The target is an acylphosphatase, an enzyme that hydrolyzes acyl phosphates, from the Patescibacteria group. The binder is a nanobody, modelled against two target helices and their neighboring loops. All structures and binding outcomes here are computed predictions, and none is measured in an assay.

Target sequence: MSEKQSELHCIVTGRVQGVAYRNFVQAIAVDLSIKGFVANLPDGSVEVLAQGEYGVLKVFKNHLQKGPTEARVGTIYEEWREPSKEFERFTIL

Starting nanobody: EVQLVESGGGLVQPGGSLRLSCTTSTSLSSFILVGWYRQAPGKQRELVASITKRGITLYADSMKGRFTISRDNARNTVFLEMNNLTTEDTAVYYCNAGRLSPGRRLYEYWGQGTQVTVSS

Computed backbone of the complex, before any changes:
């Protein structure tokens, strides 16, 4: 079990805009005490940046792949980083 | 000291049902995640289901539609309802709970496990 914070950066592809995906992501992040943001990108994908405990972020990633009922999540491109900037909340941009 | 006590395991025929219970010694709402894992002989421990404070659930794909996780905060108990069991569901099932310290460190707690055996 890691005791230090990790940062997970994801680009979520598929049918993920206009299906309440960002609200879904924020709800999970709040429940798991994850900070960061979620944003729609011009190419139709969704960007997620999440900071939290590594084990918690792994559960969070599984939720991102599942998505809400109306989403059809494709490939998630993920990158794990060390946080360089602390976020105070989880924001929809 | 946090204690998780599982019950409800046992022997059941294929197609049968079992309900597992896990009672926590502290308030269930103090955990950011609560859930069930299982480990069959010779296999790695795998997630079965998890549930957040406000009831957002996650199930492993192999449990699709057959298992239901729920929580009762008043009784500090998490349930796993398992239906249409097959021999592939034979495993030790573990209750797991995670809590963040003020320093945002994750502390995990595990029950002793309860054996589920599905045998024709």
């Amino acid at each position: 079990m890691s005791e230090k914070q990790s940062e997970l950066h994801c680009i979520v592809t598929g049918r993920v805009q206009g299906v309440a995906y960002r609200n879904f992501v924020q709800a999970i992040a709040v429940d798991l005490s994850i900070k960061g943001f979620v944003a729609n990108l011009p190419d139709g994908s969704v960007e997620v940046l999440a900071q939290g405990e590594y084990g918690v972020l792994k559960v969070f990633k599984n939720h991102l792949q599942k998505g809400p009922t109306e989403a059809r999540v494709g490939t998630i491109y993920e990158e794990w980083r060390e946080p360089s900037k602390e976020f105070e909340r989880f924001t929809i941009l | 000291e946090v204690q998780l006590v599982e019950s409800g395991g046992g022997l059941v025929q294929p197609g049968g049902s079992l309900r597992l219970s896990c009672t926590t010694s502290t308030s269930l709402s103090s955990f950011i995640l609560v859930g069930w894992y299982r480990q069959a002989p010779g296999k790695q421990r795998e997630l079965v289901a998890s549930i957040t404070k406000r009831g957002i659930t996650l199930y492993a794909d192999s449990m699709k539609g057959r298992f239901t996780i729920s929580r009762d905060n008043a009784r500090n108990t998490v349930f796993l309802e398992m239906n249409n069991l097959t021999t592939e569901d034979t495993a030790v099932y573990y209750c797991n709970a995670g809590r963040l310290s003020p320093g945002r460190r994750l502390y995990e707690y595990w029950g002793q496990g309860t054996q589920v055996t599905v045998s024709s």

Residues are numbered sequentially along each chain, not by an antibody scheme. Each variant makes replacements in the current lead, the best nanobody so far.

## Variant 1

Problem: G103 in CDR3 has no steady target contact. Is predicted binding tighter or looser after G103R?

Solution: Tighter, and this becomes the current lead. R103 rests against target M1 and hydrogen-bonds to its backbone, while pairing backbone to backbone with target E3. It probably anchors CDR3 to the target's N-terminus.

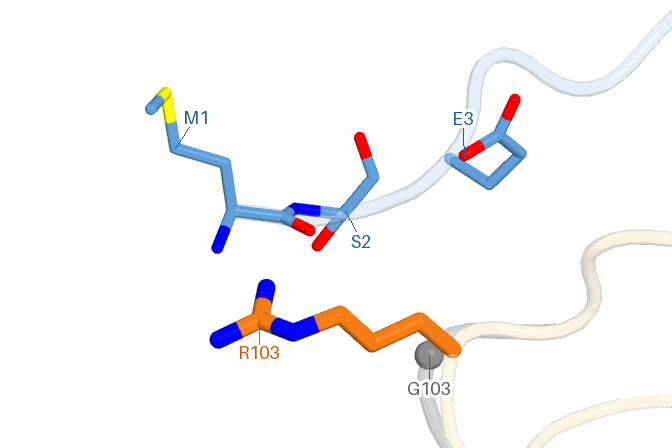
G103R beside target M1, S2 and E3, with the old side chain gray, the new one orange and target residues blue. The close-ups each come from a single predicted structure, whose polar contacts are dashed; only those that persist from model to model count as bonds in the text.

## Variant 2

Problem: In CDR2, R54 forms a salt bridge with target D31, I56 touches target A27 and I28, and L58 meets target N62, H63 and K66. What net effect is expected from R54Q/I56Y/L58F?

Solution: A gain in predicted binding, so all three carry forward. Q54 hydrogen-bonds to target D31, Y56 additionally reaches target F24, and F58 keeps only target N62. Target K66 trades a salt bridge with binder D61 for a hydrogen bond to binder T57's backbone. Wider hydrophobic coverage may help, but this variant isolates no replacement.

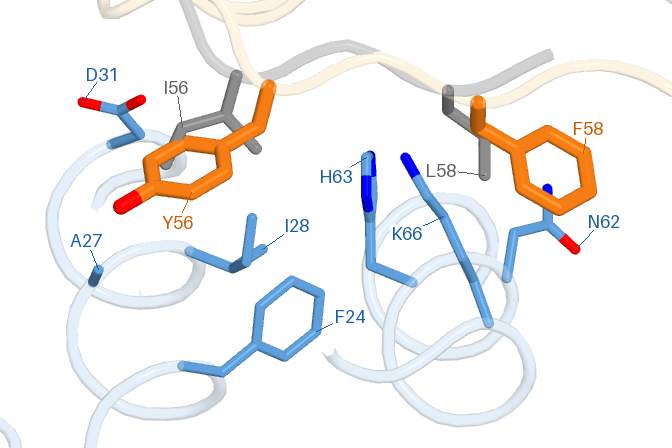
I56Y/L58F with target F24, A27, I28, N62, H63 and K66.

## Variant 3

Problem: Y56 covers target F24, A27 and I28. What would you expect Y56I to do to binding?

Solution: Probably weaken it greatly, so Y56 stays. No reliable pose emerges. Isoleucine served in the starting design, so the ring seems important at least alongside Q54 and F58.

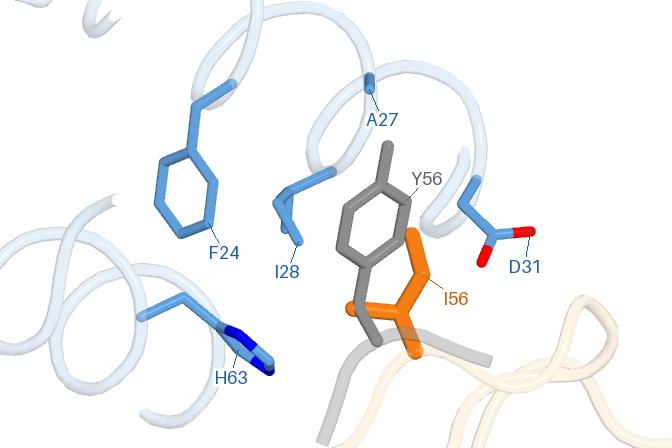
Y56I near target F24, A27 and I28.

## Variant 4

Problem: Y56V puts valine opposite the same three target residues. Is it worth synthesizing for tighter binding?

Solution: No, it is predicted to bind far worse and is dropped. The nanobody cannot be placed with confidence. Valine is hydrophobic but probably too short to span this patch.

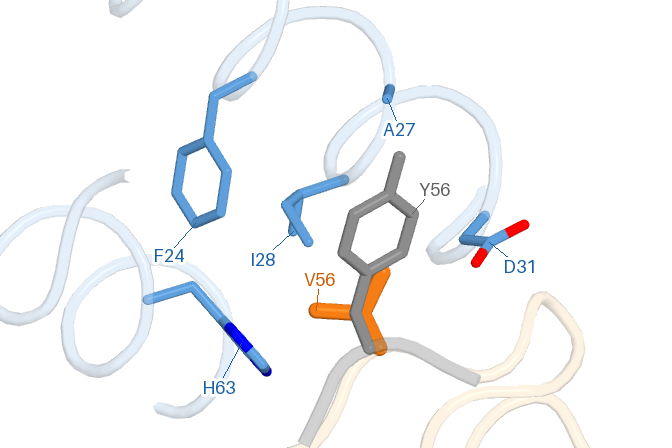
Y56V overlaid near target F24, A27 and I28.

## Variant 5

Problem: L33 in CDR1 touches target V59. What is the impact of L33F?

Solution: Predicted binding strength is about the same, and L33 stays. F33 still meets target V59. Elsewhere, Q54 loses a hydrogen bond to target D31, and R104 nears the like-charged target K35. The larger ring seems to fit without finding new partners.

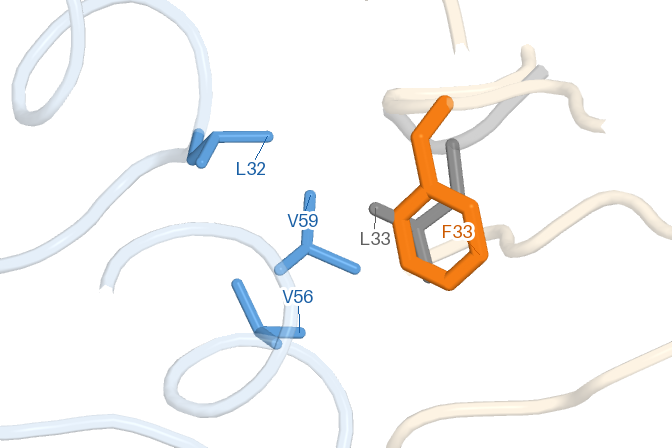
L33F near target L32, V56 and V59.

## Variant 6

Problem: F58 touches target N62, R103 bonds to target M1 and E3, and R105 lies against target E3. Tighter or looser binding after F58Y/R103F/R105N?

Solution: Much looser, by prediction, and the current lead stands. The nanobody sits differently, with Y58 on target G18 and A20, F103 lacking a steady partner and N105 grazing target H63. Losing the N-terminal anchor may contribute, though the replacements cannot be separated here.

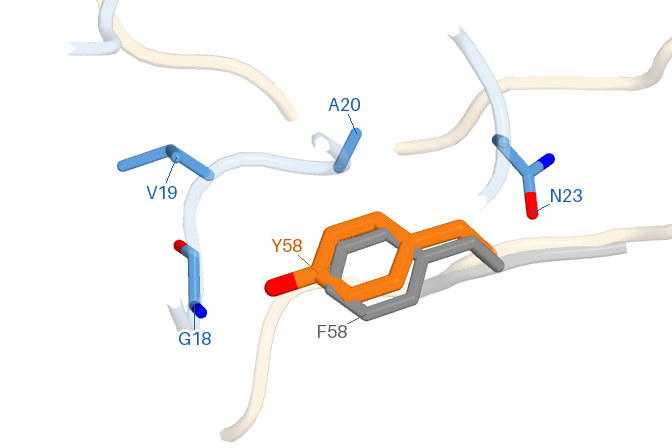
F58Y overlaid near target G18, V19, A20 and N23.

## Variant 7

Problem: In CDR2, S50 grazes target H63, K53 brushes target D31, and F58 meets target N62. What is the net effect of S50N/K53R/F58Y?

Solution: Essentially none on predicted binding, so none is kept. N50 hydrogen-bonds to target H63, which Y58 also touches. R53 gains a salt bridge and hydrogen bonds with target D31, while Q54 loses a bond there. The cost of stripping water from polar groups may offset the gains.

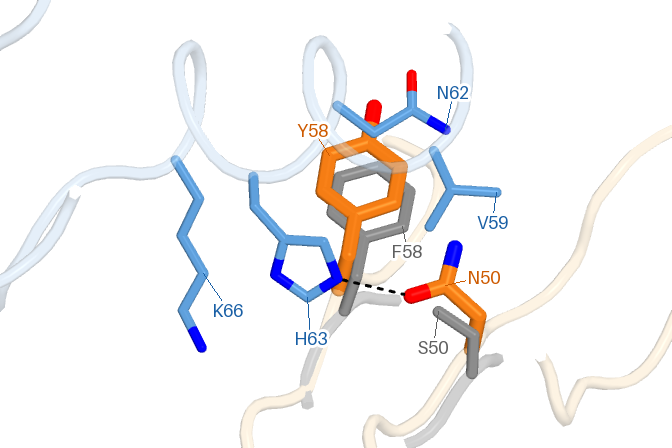
S50N/F58Y near target V59, N62, H63 and K66.

## Variant 8

Problem: R105 in CDR3 rests on target E3. What, if anything, would you expect R105G to do?

Solution: Probably weaken binding severely, so R105 stays. No dependable pose is found. Glycine removes the side chain and may leave the loop too flexible.

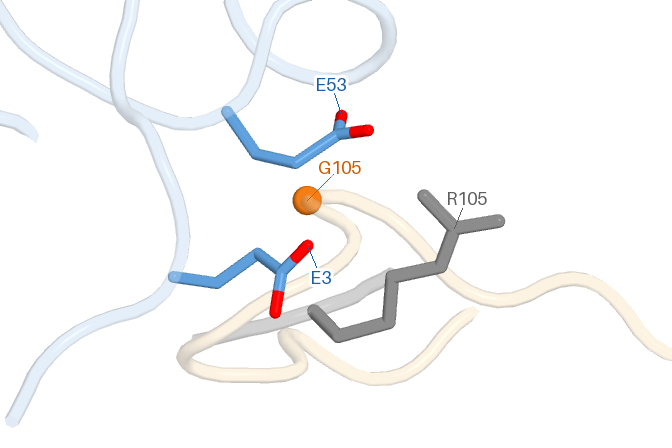
R105G overlaid near target E3 and E53.

## Variant 9

Problem: L100 in CDR3 contacts target E53. Is L100N worth making for tighter binding?

Solution: No, predicted binding is far worse, and L100 stays. The model settles on no convincing pose. Leucine might support the loop's shape in a way polar asparagine cannot, but its one contact explains little.

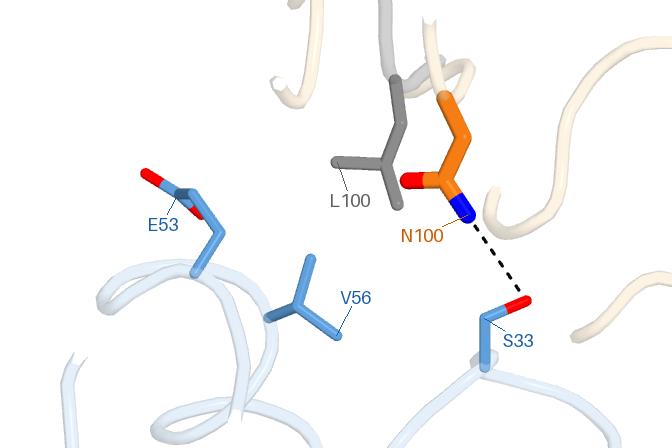
L100N near target S33, E53 and V56.

## Variant 10

Problem: I32 in CDR1 touches target V56. In CDR3, R104 hydrogen-bonds to target Q5 and S33, and L106 meets target E53, G55 and V56. How does I32V/R104L/L106Y affect binding strength?

Solution: Predicted strength falls sharply, and the variant is dropped. In a different pose, V32 meets target A27 and D31, L104 meets target L32, V59 and H63, and Y106 covers target F24 and I28. One possible cause is that leucine cannot supply arginine's side-chain hydrogen bonds.

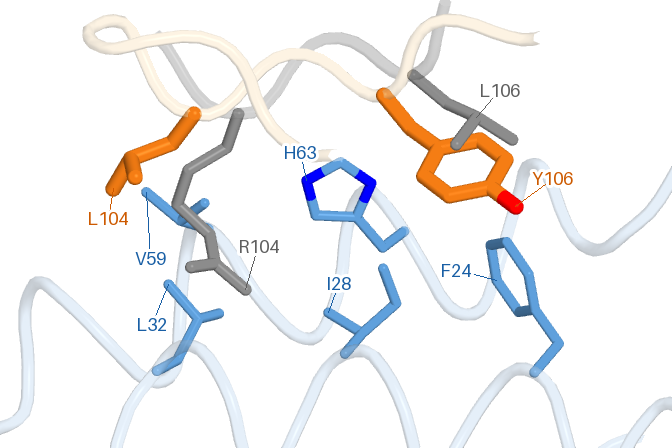
R104L/L106Y overlaid near target F24, I28, L32, V59 and H63.

## Variant 11

Problem: I32 sits against target V56. Tighter or looser binding after I32M?

Solution: Far looser in the prediction, so I32 stays. The nanobody relocates, putting M32 on target I11, Y77 and E78. The original site may prefer a compact, branched side chain to a long, flexible one.

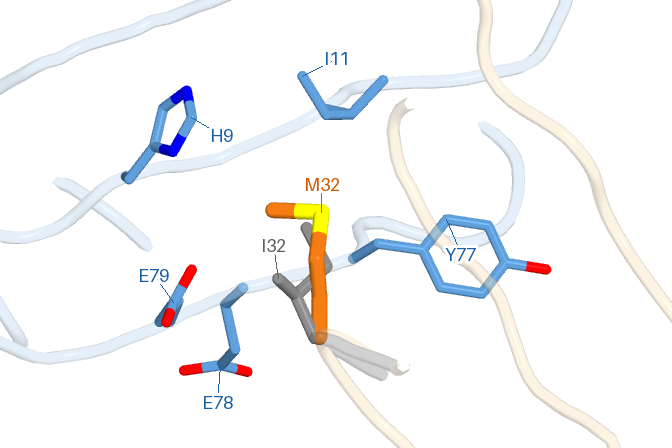
I32M overlaid near target I11, Y77 and E78.

## Variant 12

Problem: Q54 touches and hydrogen-bonds to target D31. What is the net effect of Q54R?

Solution: A predicted gain in binding, giving a new current lead. R54 keeps the backbone hydrogen bond, restores the salt bridge with target D31 and reaches target A27. Binder I32 adds target L32, while L100 eases off target E53. Charge pairing and extra packing plausibly help, and variant 2 seems to have improved despite R54Q.

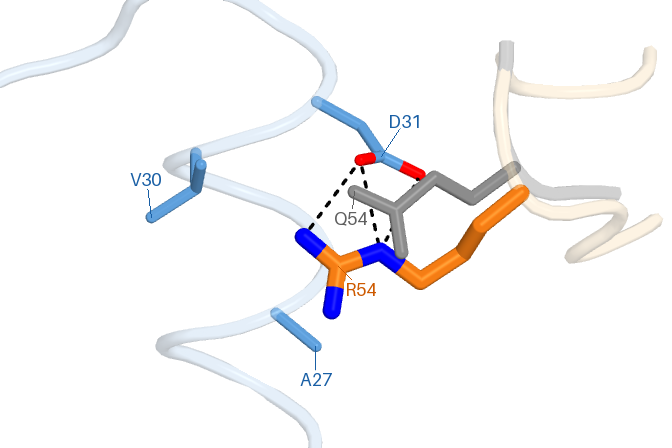
Q54R near target A27, V30 and D31.

## Variant 13

Problem: L33 leans on target V59. What would you expect from L33I?

Solution: Probably weaker binding, so L33 stays. I33 still touches target V59, but binder I32, T52 and R54 lose their packing against target L32, D31 and A27, respectively. Branching nearer the backbone may nudge these neighbors out of place.

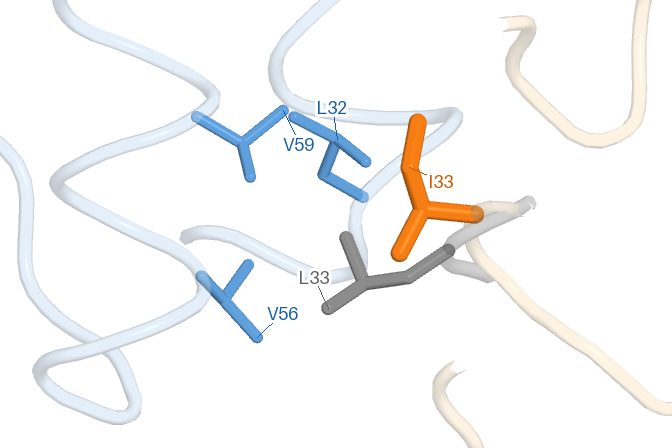
L33I near target L32, V56 and V59.

## Variant 14

Problem: R54 pairs with target D31 and touches target A27, while F58 meets target N62. Is R54S/F58L worth synthesizing?

Solution: Likely yes: predicted binding improves, and this becomes the current lead. S54 hydrogen-bonds to target D31 through both backbone and side chain, and L58 spans target N62, H63 and K66. Leucine's fit may outweigh the lost salt bridge, but neither replacement is tested alone.

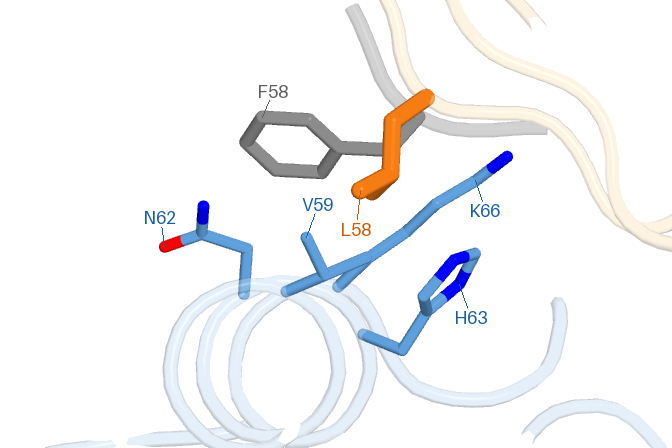
F58L near target V59, N62, H63 and K66.

## Variant 15

Problem: Binder I32 touches target L32 and V56. What impact does I32L have?

Solution: Computed binding is essentially unaffected, and I32 stays. Leucine reaches the same two target residues, suggesting that either branched isomer fills this hydrophobic spot.

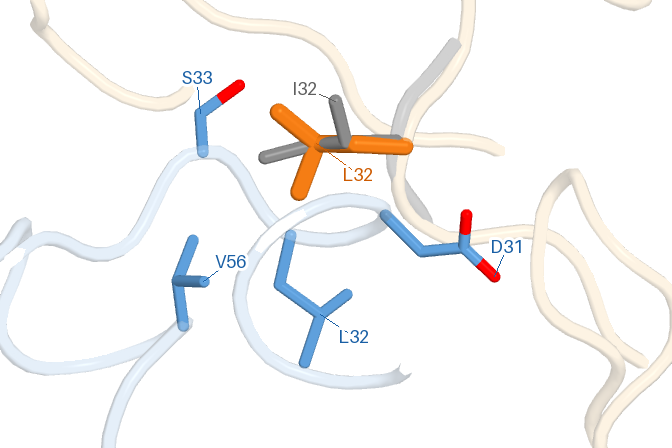
I32L near target D31, L32, S33 and V56.

## Variant 16

Problem: Y56 covers target F24, A27 and I28, L58 spans target N62, H63 and K66, and L100 skims target S33 and E53. Tighter or looser binding after Y56N/L58I/L100S?

Solution: Much looser, as modelled, so the current lead stands. N56 retains only target I28, I58 trades target K66 for V59, and S100 brushes target S33. Binder I32 also loses target V56, and R103 its backbone bond to target E3. Losing the ring fits variants 3 and 4, though the other replacements may contribute.

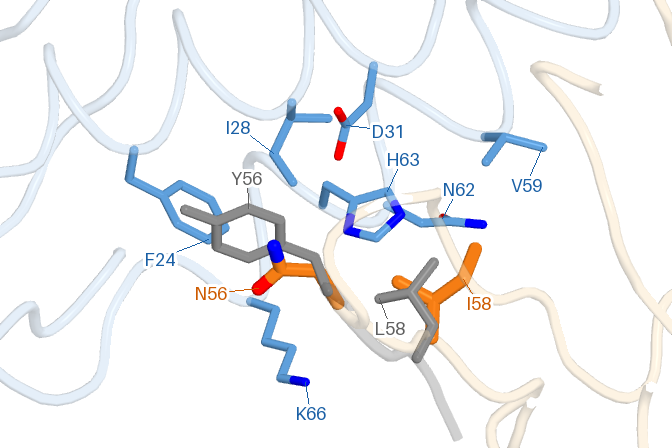
Y56N/L58I near target F24, I28, V59, N62 and H63.

## What the predictions favor

The best design is variant 14, which carries R54S/I56Y/G103R relative to the start and is predicted to bind far better.

Final nanobody: EVQLVESGGGLVQPGGSLRLSCTTSTSLSSFILVGWYRQAPGKQRELVASITKSGYTLYADSMKGRFTISRDNARNTVFLEMNNLTTEDTAVYYCNAGRLSPRRRLYEYWGQGTQVTVSS

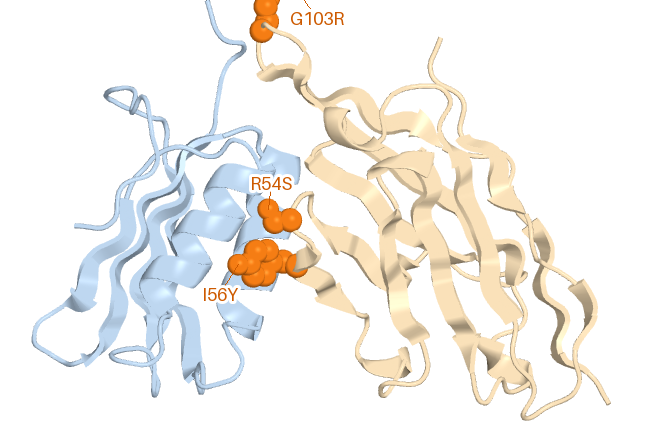
The final complex, with the target pale blue, the binder pale orange and side chains that differ from the start as orange spheres.

In CDR2, the predictions favor tyrosine at 56 over the hydrophobic target residues F24, A27 and I28. Target D31 takes hydrogen bonds from binder T52 and position 54, where arginine beats glutamine and serine works alongside L58. That leucine lies across target N62, H63 and K66, while binder T57 hydrogen-bonds to the lysine.

In CDR1, they favor hydrophobic side chains facing target L32, V56 and V59: isoleucine or leucine at 32, and leucine or phenylalanine at 33. In CDR3, they favor arginines at 103 to 105, engaging target E3, Q5 and S33, with L106 against target E53 and V56.

They argue against smaller side chains at binder position 56, methionine at 32, isoleucine at 33, asparagine at 100 and glycine at 105. Extra polar contacts alone do not guarantee tighter predicted binding.